# Reshaping a nanobody against PRTRC system protein E

Let's begin with the surface our nanobody covers. On PRTRC system protein E from Bryobacterales, strands and neighbouring helices form a patch where hydrophobic side chains lie among charged ones.

Here is the target: MDLKVYYQKLRETEGAISEPFVVIISLPTPDGGRAGLAAEAPKEVAARMIVNGRARLATEEEAEQFREATARAQRAAEEAALAERIQVTVVTEAEAKKGQGGPQAIRGK

And here is the starting nanobody: QVQLQESGGGLVQPGGSLRLSCAASGSDISIYTVGWYRQPPGKQREWVATIITPSTKQYADSVKGRFAISRDNAKNTVYLQMNDLKPEDTAVYYCNAHRGRSESWGQGTQVTVSS

Here is the predicted structure of the unmutated complex.
């Protein structure tokens, strides 16, 4: 691809993306990359992947589904980490009675 | 919520190298889109590099071929290897982790390249 044409397409593609981060969907590639995987990428990355034929923009429905699934997974991971901190804090409190304060409260989401 | 701490900045001569580290805690860094950004003196923050998967890495044109982003899942850390540094690379470097509605920034590490 001509570098002039490539950079023109890149600027146009990036300029059409108003959000700083967008959801993209992977496309099949000759090297066997998996198609249909969703990821959230900064617009600079999204534009490059789109112009190179490695991804497309997610539809609104796909983006919403990705963000909902991500929010559920994030909440579950935070709950698991909190449960682990409760166990660690009990052990650390017993040891910290010898000299040091424990860790701070964790923000839940 | 993931917490990020950058390190590895410093003063270096033109042509030199530095490796920046972005250590994550509170969550597994491998589920995030992780990027390096920089803010040169008196300028807006600009994108430098992003890693999504080990095979999905992207770079700003100004650093392509000189910088390499990588991830070590065992250490829960993302790196930016910076080679052939130039005065224009002088900036505060920030790492960012983004997944859905969750976004975290580190505090930044100063990189100064002076002739």
């Amino acid at each position: 691809m001509d570098l002039k044409v490539y950079y023109q397409k890149l600027r146009e593609t990036e300029g059409a993306i108003s959000e700083p981060f967008v959801v993209i969907i992977s496309l099949p590639t000759p090297d066997g990359g998996r198609a249909g995987l969703a990821a959230e990428a900064p617009k600079e990355v999204a534009a490059r992947m789109i112009v190179n034929g490695r991804a497309r923009l997610a539809t609104e429905e796909e983006a919403e589904q990705f963000r909902e699934a991500t929010a559920r997974a994030q909440r579950a991971a935070e709950e698991a980490a909190l449960a682990e901190r409760i166990q660690v804090t009990v052990v650390t409190e017993a040891e910290a009675k010898k000299g040091q304060g424990g860790p701070q409260a964790i923000r839940g989401k | 919520q993931v917490q990020l701490q950058e390190s590895g900045g410093g003063l270096v001569q033109p042509g030199g190298s530095l490796r920046l580290s972005c250590a994550a805690s509170g969550s597994d860094i491998s589920i995030y889109t992780v990027g390096w950004y920089r803010q040169p003196p008196g300028k807006q923050r600009e994108w430098v590099a992003t890693i999504i998967t080990p095979s999905t890495k992207q770079y700003a044109d100004s650093v392509k071929g000189r910088f390499a982003i990588s991830r070590d899942n065992a250490k829960n850390t993302v790196y930016l290897q910076m080679n052939d540094l130039k005065p224009e690379d002088t900036a505060v470097y920030y790492c960012n982790a983004h997944r859905g509605r969750s976004e975290s920034w580190g505090q930044g590490t100063q990189v100064t390249v002076s002739s």

Every structure and outcome I describe is computed, and none has been measured. Numbering is sequential along each chain, with no antibody scheme. Each mutant is built on, and compared with, the best design so far, which I call the parent sequence.

## p.Gly100Phe

Introduced into this binder, p.Gly100Phe is predicted to be neutral for binding. In CDR3, Gly100 hydrogen-bonds through its backbone to target Glu40. Phenylalanine keeps that bond and leans against target Arg67, but the extra contact brings no evident benefit, so glycine stays.

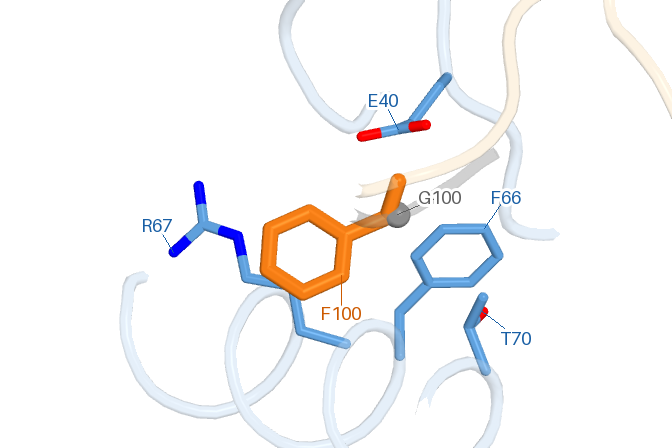
Here is p.Gly100Phe near target Glu40 and Arg67, with the old side chain gray, the new one orange and target residues blue. Dashes in these pictures mark polar contacts in a single prediction; the text follows the consensus of the predictions, so the two can differ.

## p.Gly100Gln

Through p.Gly100Gln we modify the same position, and predicted affinity falls. The binder can no longer be placed reliably, so we cannot follow the bond to target Glu40. Since phenylalanine is tolerated, size alone seems an unlikely cause.

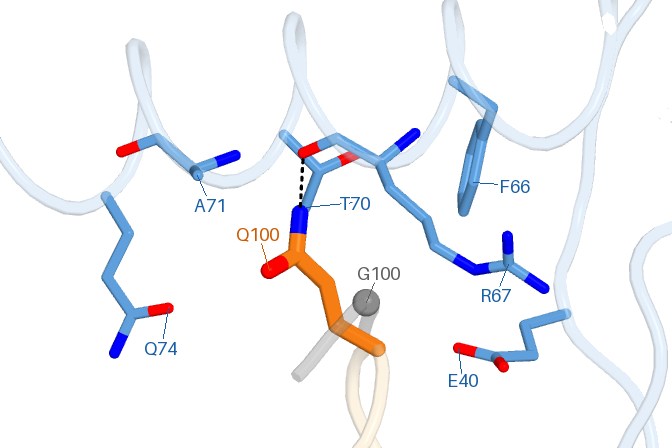
Here is p.Gly100Gln with target Glu40, Arg67, Thr70 and Gln74.

## p.Ser102Gly

The computed flag on p.Ser102Gly: possibly no effect on affinity. Neither serine nor glycine keeps a lasting contact with the target from this CDR3 position, so the hydroxyl appears dispensable. The parent sequence stands.

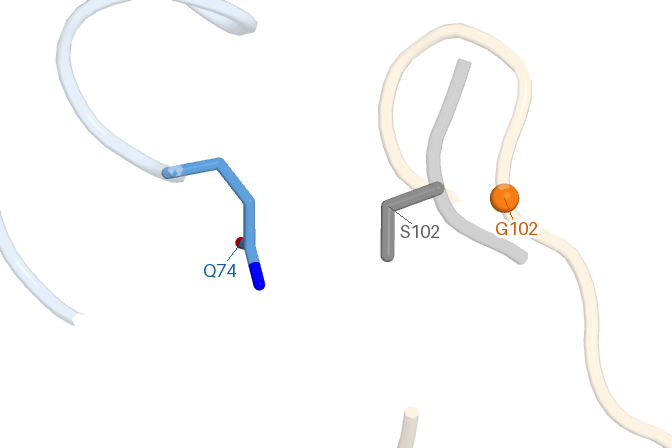
Here is p.Ser102Gly with target Gln74.

## p.Ile52Leu

Introduced into CDR2, p.Ile52Leu is a predicted improvement for binding. Isoleucine only grazes target Ala39, Ala41 and Val45, whereas leucine settles against Ala41 and Met49. The two side chains are the same size, but leucine branches farther from the backbone, which probably suits this hydrophobic patch. We carry it forward.

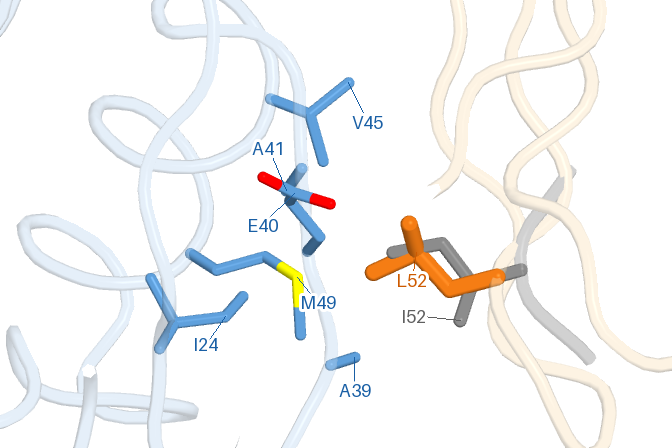
Here is p.Ile52Leu among target Ala39, Ala41, Val45 and Met49.

## p.Pro54Lys

With p.Pro54Lys we modify CDR2 again, and modelled affinity falls sharply. Proline just brushes target Leu37, and the mutant has no dependable bound arrangement. Perhaps proline's ring holds the loop in shape, or a charge is unwelcome beside leucine; the contacts cannot tell us.

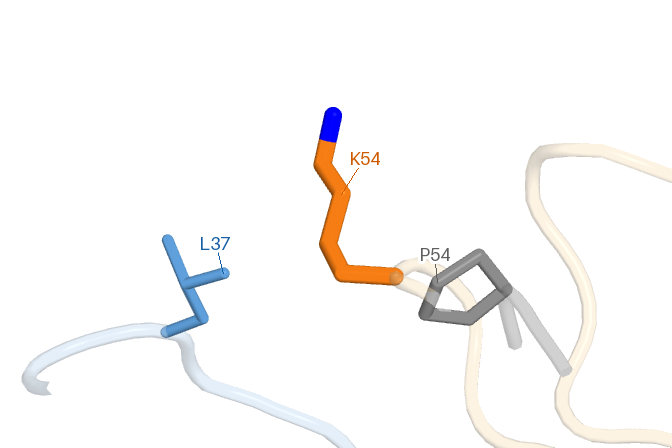
Here is p.Pro54Lys with target Leu37.

## p.Ile31Leu and p.Glu103Asp

The computed flag on p.Ile31Leu with p.Glu103Asp: a possible affinity gain. Binder position 31, in CDR1, has no stable target contact before or after, while position 103, in CDR3, skims target Phe21 either way. The contacts don't explain the gain, and we cannot credit either change alone. Both join the parent sequence.

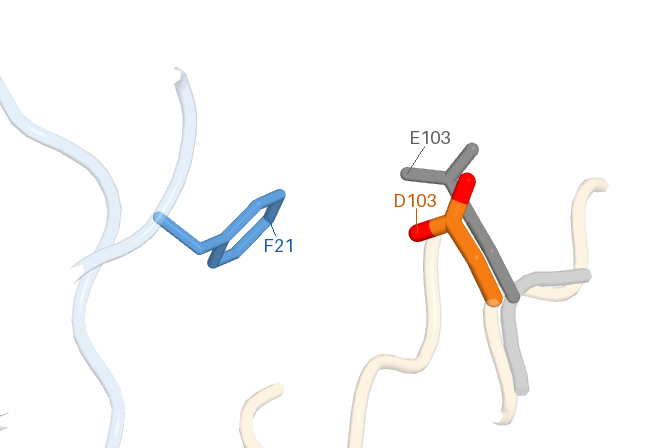
Here is p.Glu103Asp with target Phe21.

## p.Leu52Pro

Placed in this binder, p.Leu52Pro is a large predicted setback. In the parent sequence, leucine rests on target Ala41, Val45 and Met49; with proline, no convincing complex emerges. Proline has less reach and restricts the backbone, and either could matter here.

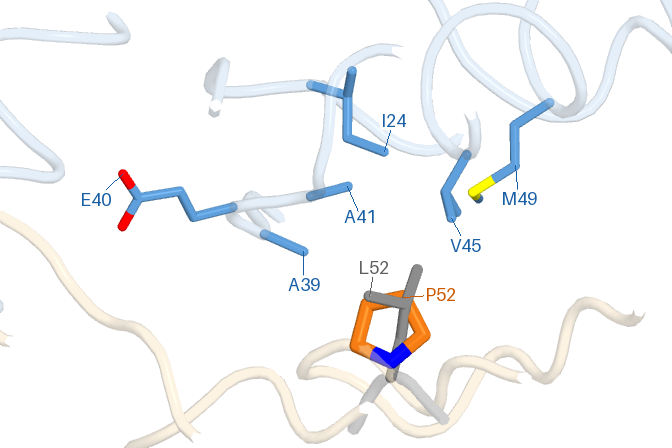
Here is p.Leu52Pro among target Ala41, Val45 and Met49.

## p.Arg99Gly

It is through p.Arg99Gly that we next modify CDR3, and predicted affinity rises greatly. Arginine lies against target Thr70, while glycine instead makes a backbone hydrogen bond to target Gln74.

Notice how far the effects spread. Binder Leu31 now meets target Ala73 and bonds through its backbone to target Gln74, and the backbone of binder Gln1 bonds to target Glu78. Meanwhile, binder Gly100 gives up its bond to target Glu40. My inference is that shedding a bulky side chain lets the loops settle along this helix. We keep Gly99.

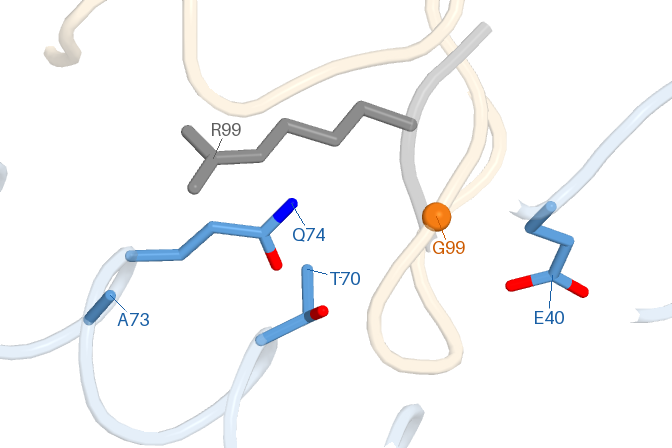
Here is p.Arg99Gly with target Glu40, Thr70, Ala73 and Gln74.

## p.Ser102Gln

The computed flag on p.Ser102Gln: affinity possibly unchanged. Serine hardly reaches target Gln74, while the longer glutamine hydrogen-bonds to both Gln74 and Glu78. Exposed polar groups already bond to water, so this may be an even trade. Serine stays.

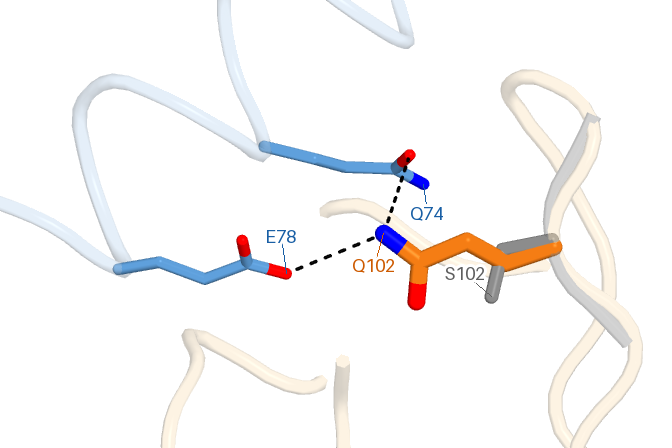
Here is p.Ser102Gln with target Gln74 and Glu78.

## p.Leu52His and p.Gly100Arg

Introduced together, p.Leu52His and p.Gly100Arg are a severe setback for predicted binding. Beforehand, binder Leu52 sits against target Ala41, and binder Gly100 lightly touches target Glu40 and the helix around Thr70. Afterwards, the binder's placement is uncertain. A polar ring on a hydrophobic patch could be responsible, as could a long charged chain beside the helix.

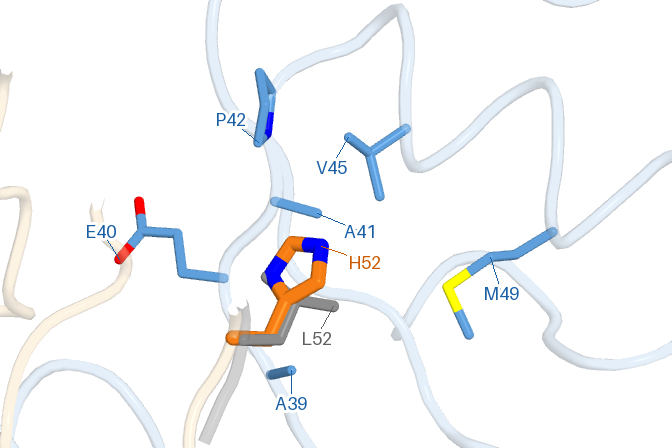
Here is p.Leu52His, with the mutant laid onto the parent sequence's pose, near target Ala41, Val45 and Met49.

## p.Gly26Arg and p.Gly100Asn

Through p.Gly26Arg and p.Gly100Asn we modify CDR1 and CDR3, and expected affinity falls. Binder Gly26 grazes target Glu78 and Ala81, whereas arginine puts positive charge near target Arg85. Binder Asn100 firms up a faint contact with target Ala71.

Elsewhere, binder Gly99 loses its bond to target Gln74, and binder Arg101 loses a salt bridge to target Glu68 and approaches the like-charged target Arg67. This suggests a displaced CDR3, though this mutant alone cannot separate the two changes.

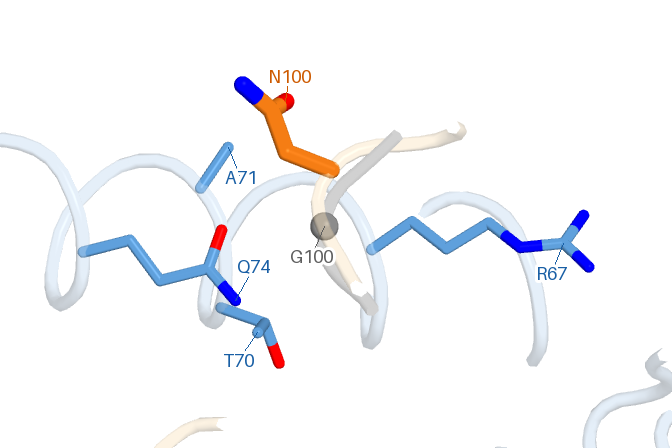
Here is p.Gly100Asn with target Arg67, Ala71 and Gln74.

## p.Tyr59Phe

The computed flag on p.Tyr59Phe: possibly neutral for affinity. Either ring at this CDR2 position makes only glancing contact with target Arg48, so the hydroxyl seems to contribute little. We stay with tyrosine.

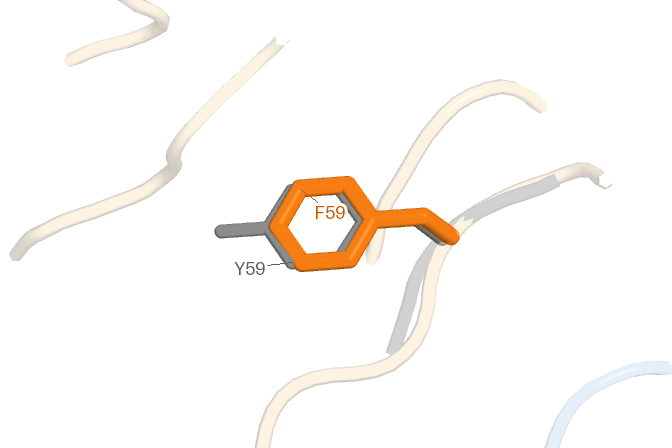
Here is p.Tyr59Phe, with no target residue close enough to draw.

## p.Gln58Asn and p.His98Phe

Brought into the binder together, p.Gln58Asn and p.His98Phe are a predicted setback. In CDR2, the shorter Asn58 still meets target Val45. In CDR3, Phe98 retains contact with target Phe21 and Glu40 but cannot make histidine's hydrogen bond to Glu40. Binder Lys64 also comes near target Arg48. The missing bond and the like charges may both contribute.

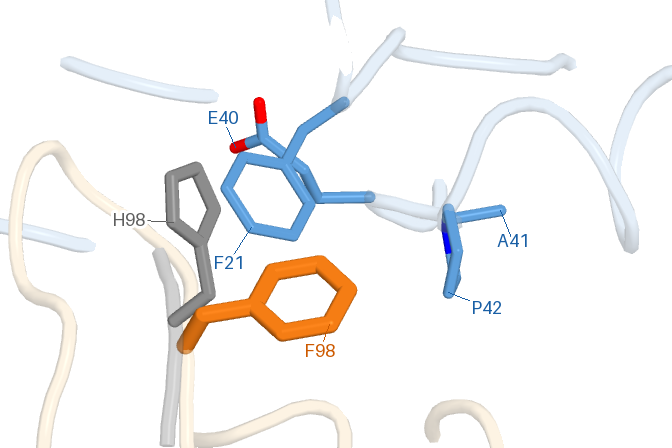
Here is p.His98Phe with target Phe21 and Glu40.

## p.Tyr32Asn and p.Gly100Ser

With p.Tyr32Asn and p.Gly100Ser in place, modelled affinity drops steeply. In CDR1, tyrosine lies against target Gln74, and the smaller asparagine holds no lasting contact. Binder Ser100, unlike glycine, presses on target Arg67 and bonds to its backbone, while binder Arg101 gains contact with target Ala71.

But binder Leu31 and Gly99 lose their bonds to target Gln74, and binder His98 loses its bond to target Glu40. The new contacts apparently cannot repay those losses, whichever change causes them.

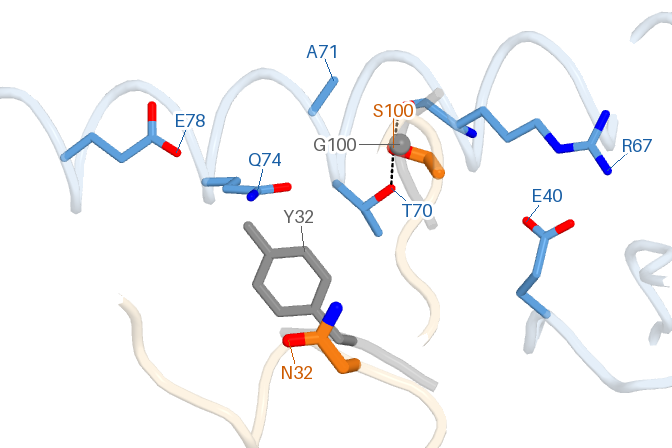
Here are p.Tyr32Asn and p.Gly100Ser with target Glu40, Arg67, Ala71 and Gln74.

## p.Arg101Ala

The computed flag on p.Arg101Ala: a possible large affinity loss. This CDR3 arginine forms salt bridges with target Glu64 and Glu68, while alanine finds no steady partner. Lost charge pairing is a tempting explanation, but alanine also alters the loop's polarity and backbone preferences, so the contacts may not tell the whole story.

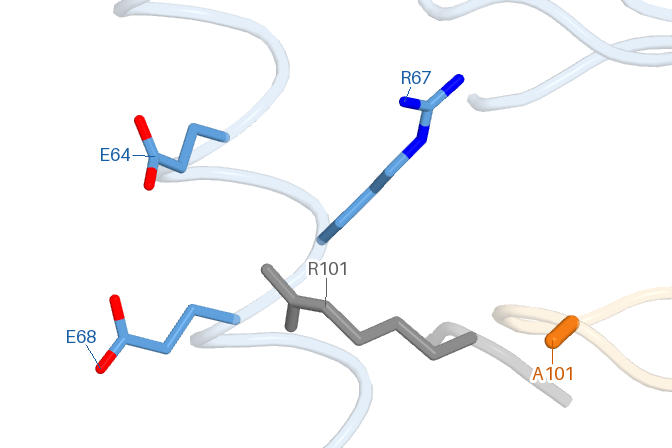
Here is p.Arg101Ala with target Glu64, Arg67 and Glu68.

## p.Thr33Lys

Introduced into CDR1, p.Thr33Lys is a major predicted setback. Threonine nestles against target Glu40 and hydrogen-bonds to its backbone; the lysine mutant cannot be positioned with confidence. You might expect lysine to welcome a glutamate, but this spot probably needs a short side chain that fits against the strand.

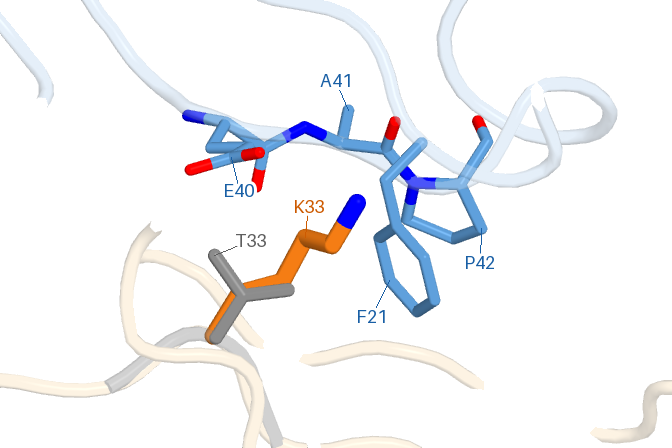
Here is p.Thr33Lys, with the mutant laid onto the parent sequence's pose, near target Phe21, Glu40 and Pro42.

## p.Arg101Ser

Through p.Arg101Ser we modify CDR3, and predicted affinity holds steady. The salt bridges to target Glu64 and Glu68 disappear, serine skims target Ala71 and Gln74, and binder Leu52 regains contact with target Met49. So the bridges appear not to be essential, and their loss alone cannot explain the alanine result. Serine's polarity or the renewed packing may compensate. Arginine stays.

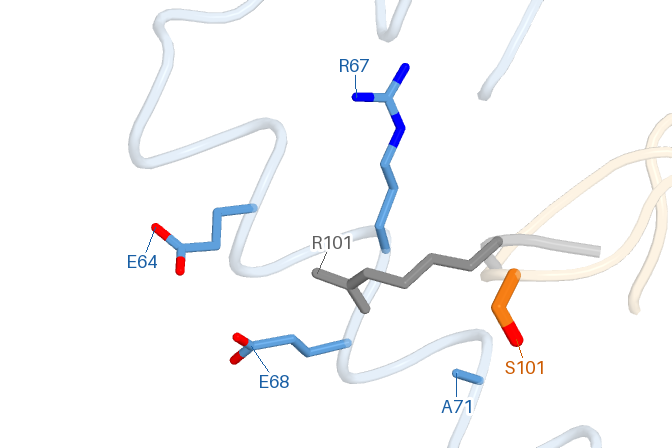
Here is p.Arg101Ser with target Glu64, Glu68 and Ala71.

## p.Gly26Arg

The computed flag on p.Gly26Arg alone: possibly no change in affinity. Where glycine brushes target Glu78 and Ala81, arginine again approaches target Arg85, at no apparent cost. That points to p.Gly100Asn, alone or in combination, as the likely trouble in the earlier pair. We retain glycine.

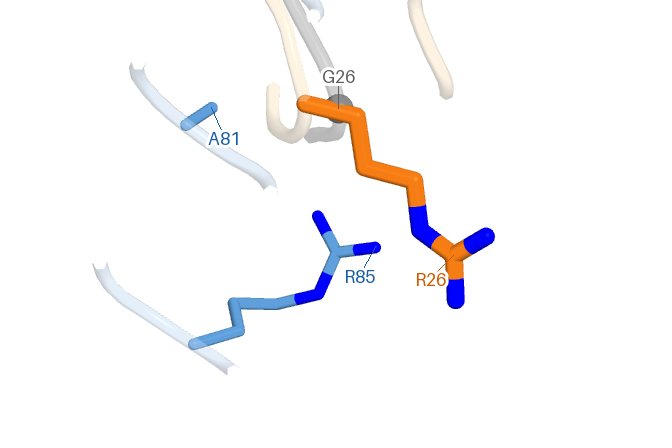
Here is p.Gly26Arg with target Ala81 and Arg85.

## Combining p.Ile31Leu, p.Ile52Leu, p.Arg99Gly and p.Glu103Asp

The best design overall carries these four changes. It is predicted to bind far better than the start, and its interface is modelled with confidence.

Here is its sequence: QVQLQESGGGLVQPGGSLRLSCAASGSDISLYTVGWYRQPPGKQREWVATILTPSTKQYADSVKGRFAISRDNAKNTVYLQMNDLKPEDTAVYYCNAHGGRSDSWGQGTQVTVSS

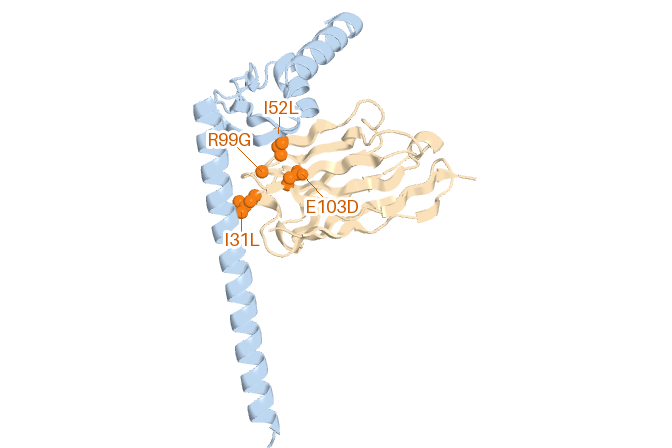
Here is the whole complex, target pale blue and binder pale orange, with side chains that differ from the start as orange spheres.

So what does this target want? Around its Ala41, Pro42, Val45 and Met49, the predictions favor hydrophobic packing, with leucine at binder position 52. Binder Trp47, Thr50 and Thr56, never varied here, join Gln58 on that surface, and the likewise untested Asp61 pairs with target Arg48 and Tyr7. At target Glu40, they favor hydrogen-bonding side chains that fit closely: binder Thr33 and His98.

Along the helix bearing target Gln74, they favor glycine at binder position 99, backbone bonds from Gly99 and Leu31, and probably the ring of Tyr32. Binder position 101 accepts arginine or serine, but alanine fares poorly.

Within the binder, the predictions argue against proline at 52, lysine at 33 or 54, and probably polar replacements for Gly100, though most of those come paired with another change. Above all, they favor a close fit of the loops as a whole, since an added contact often brings no predicted gain.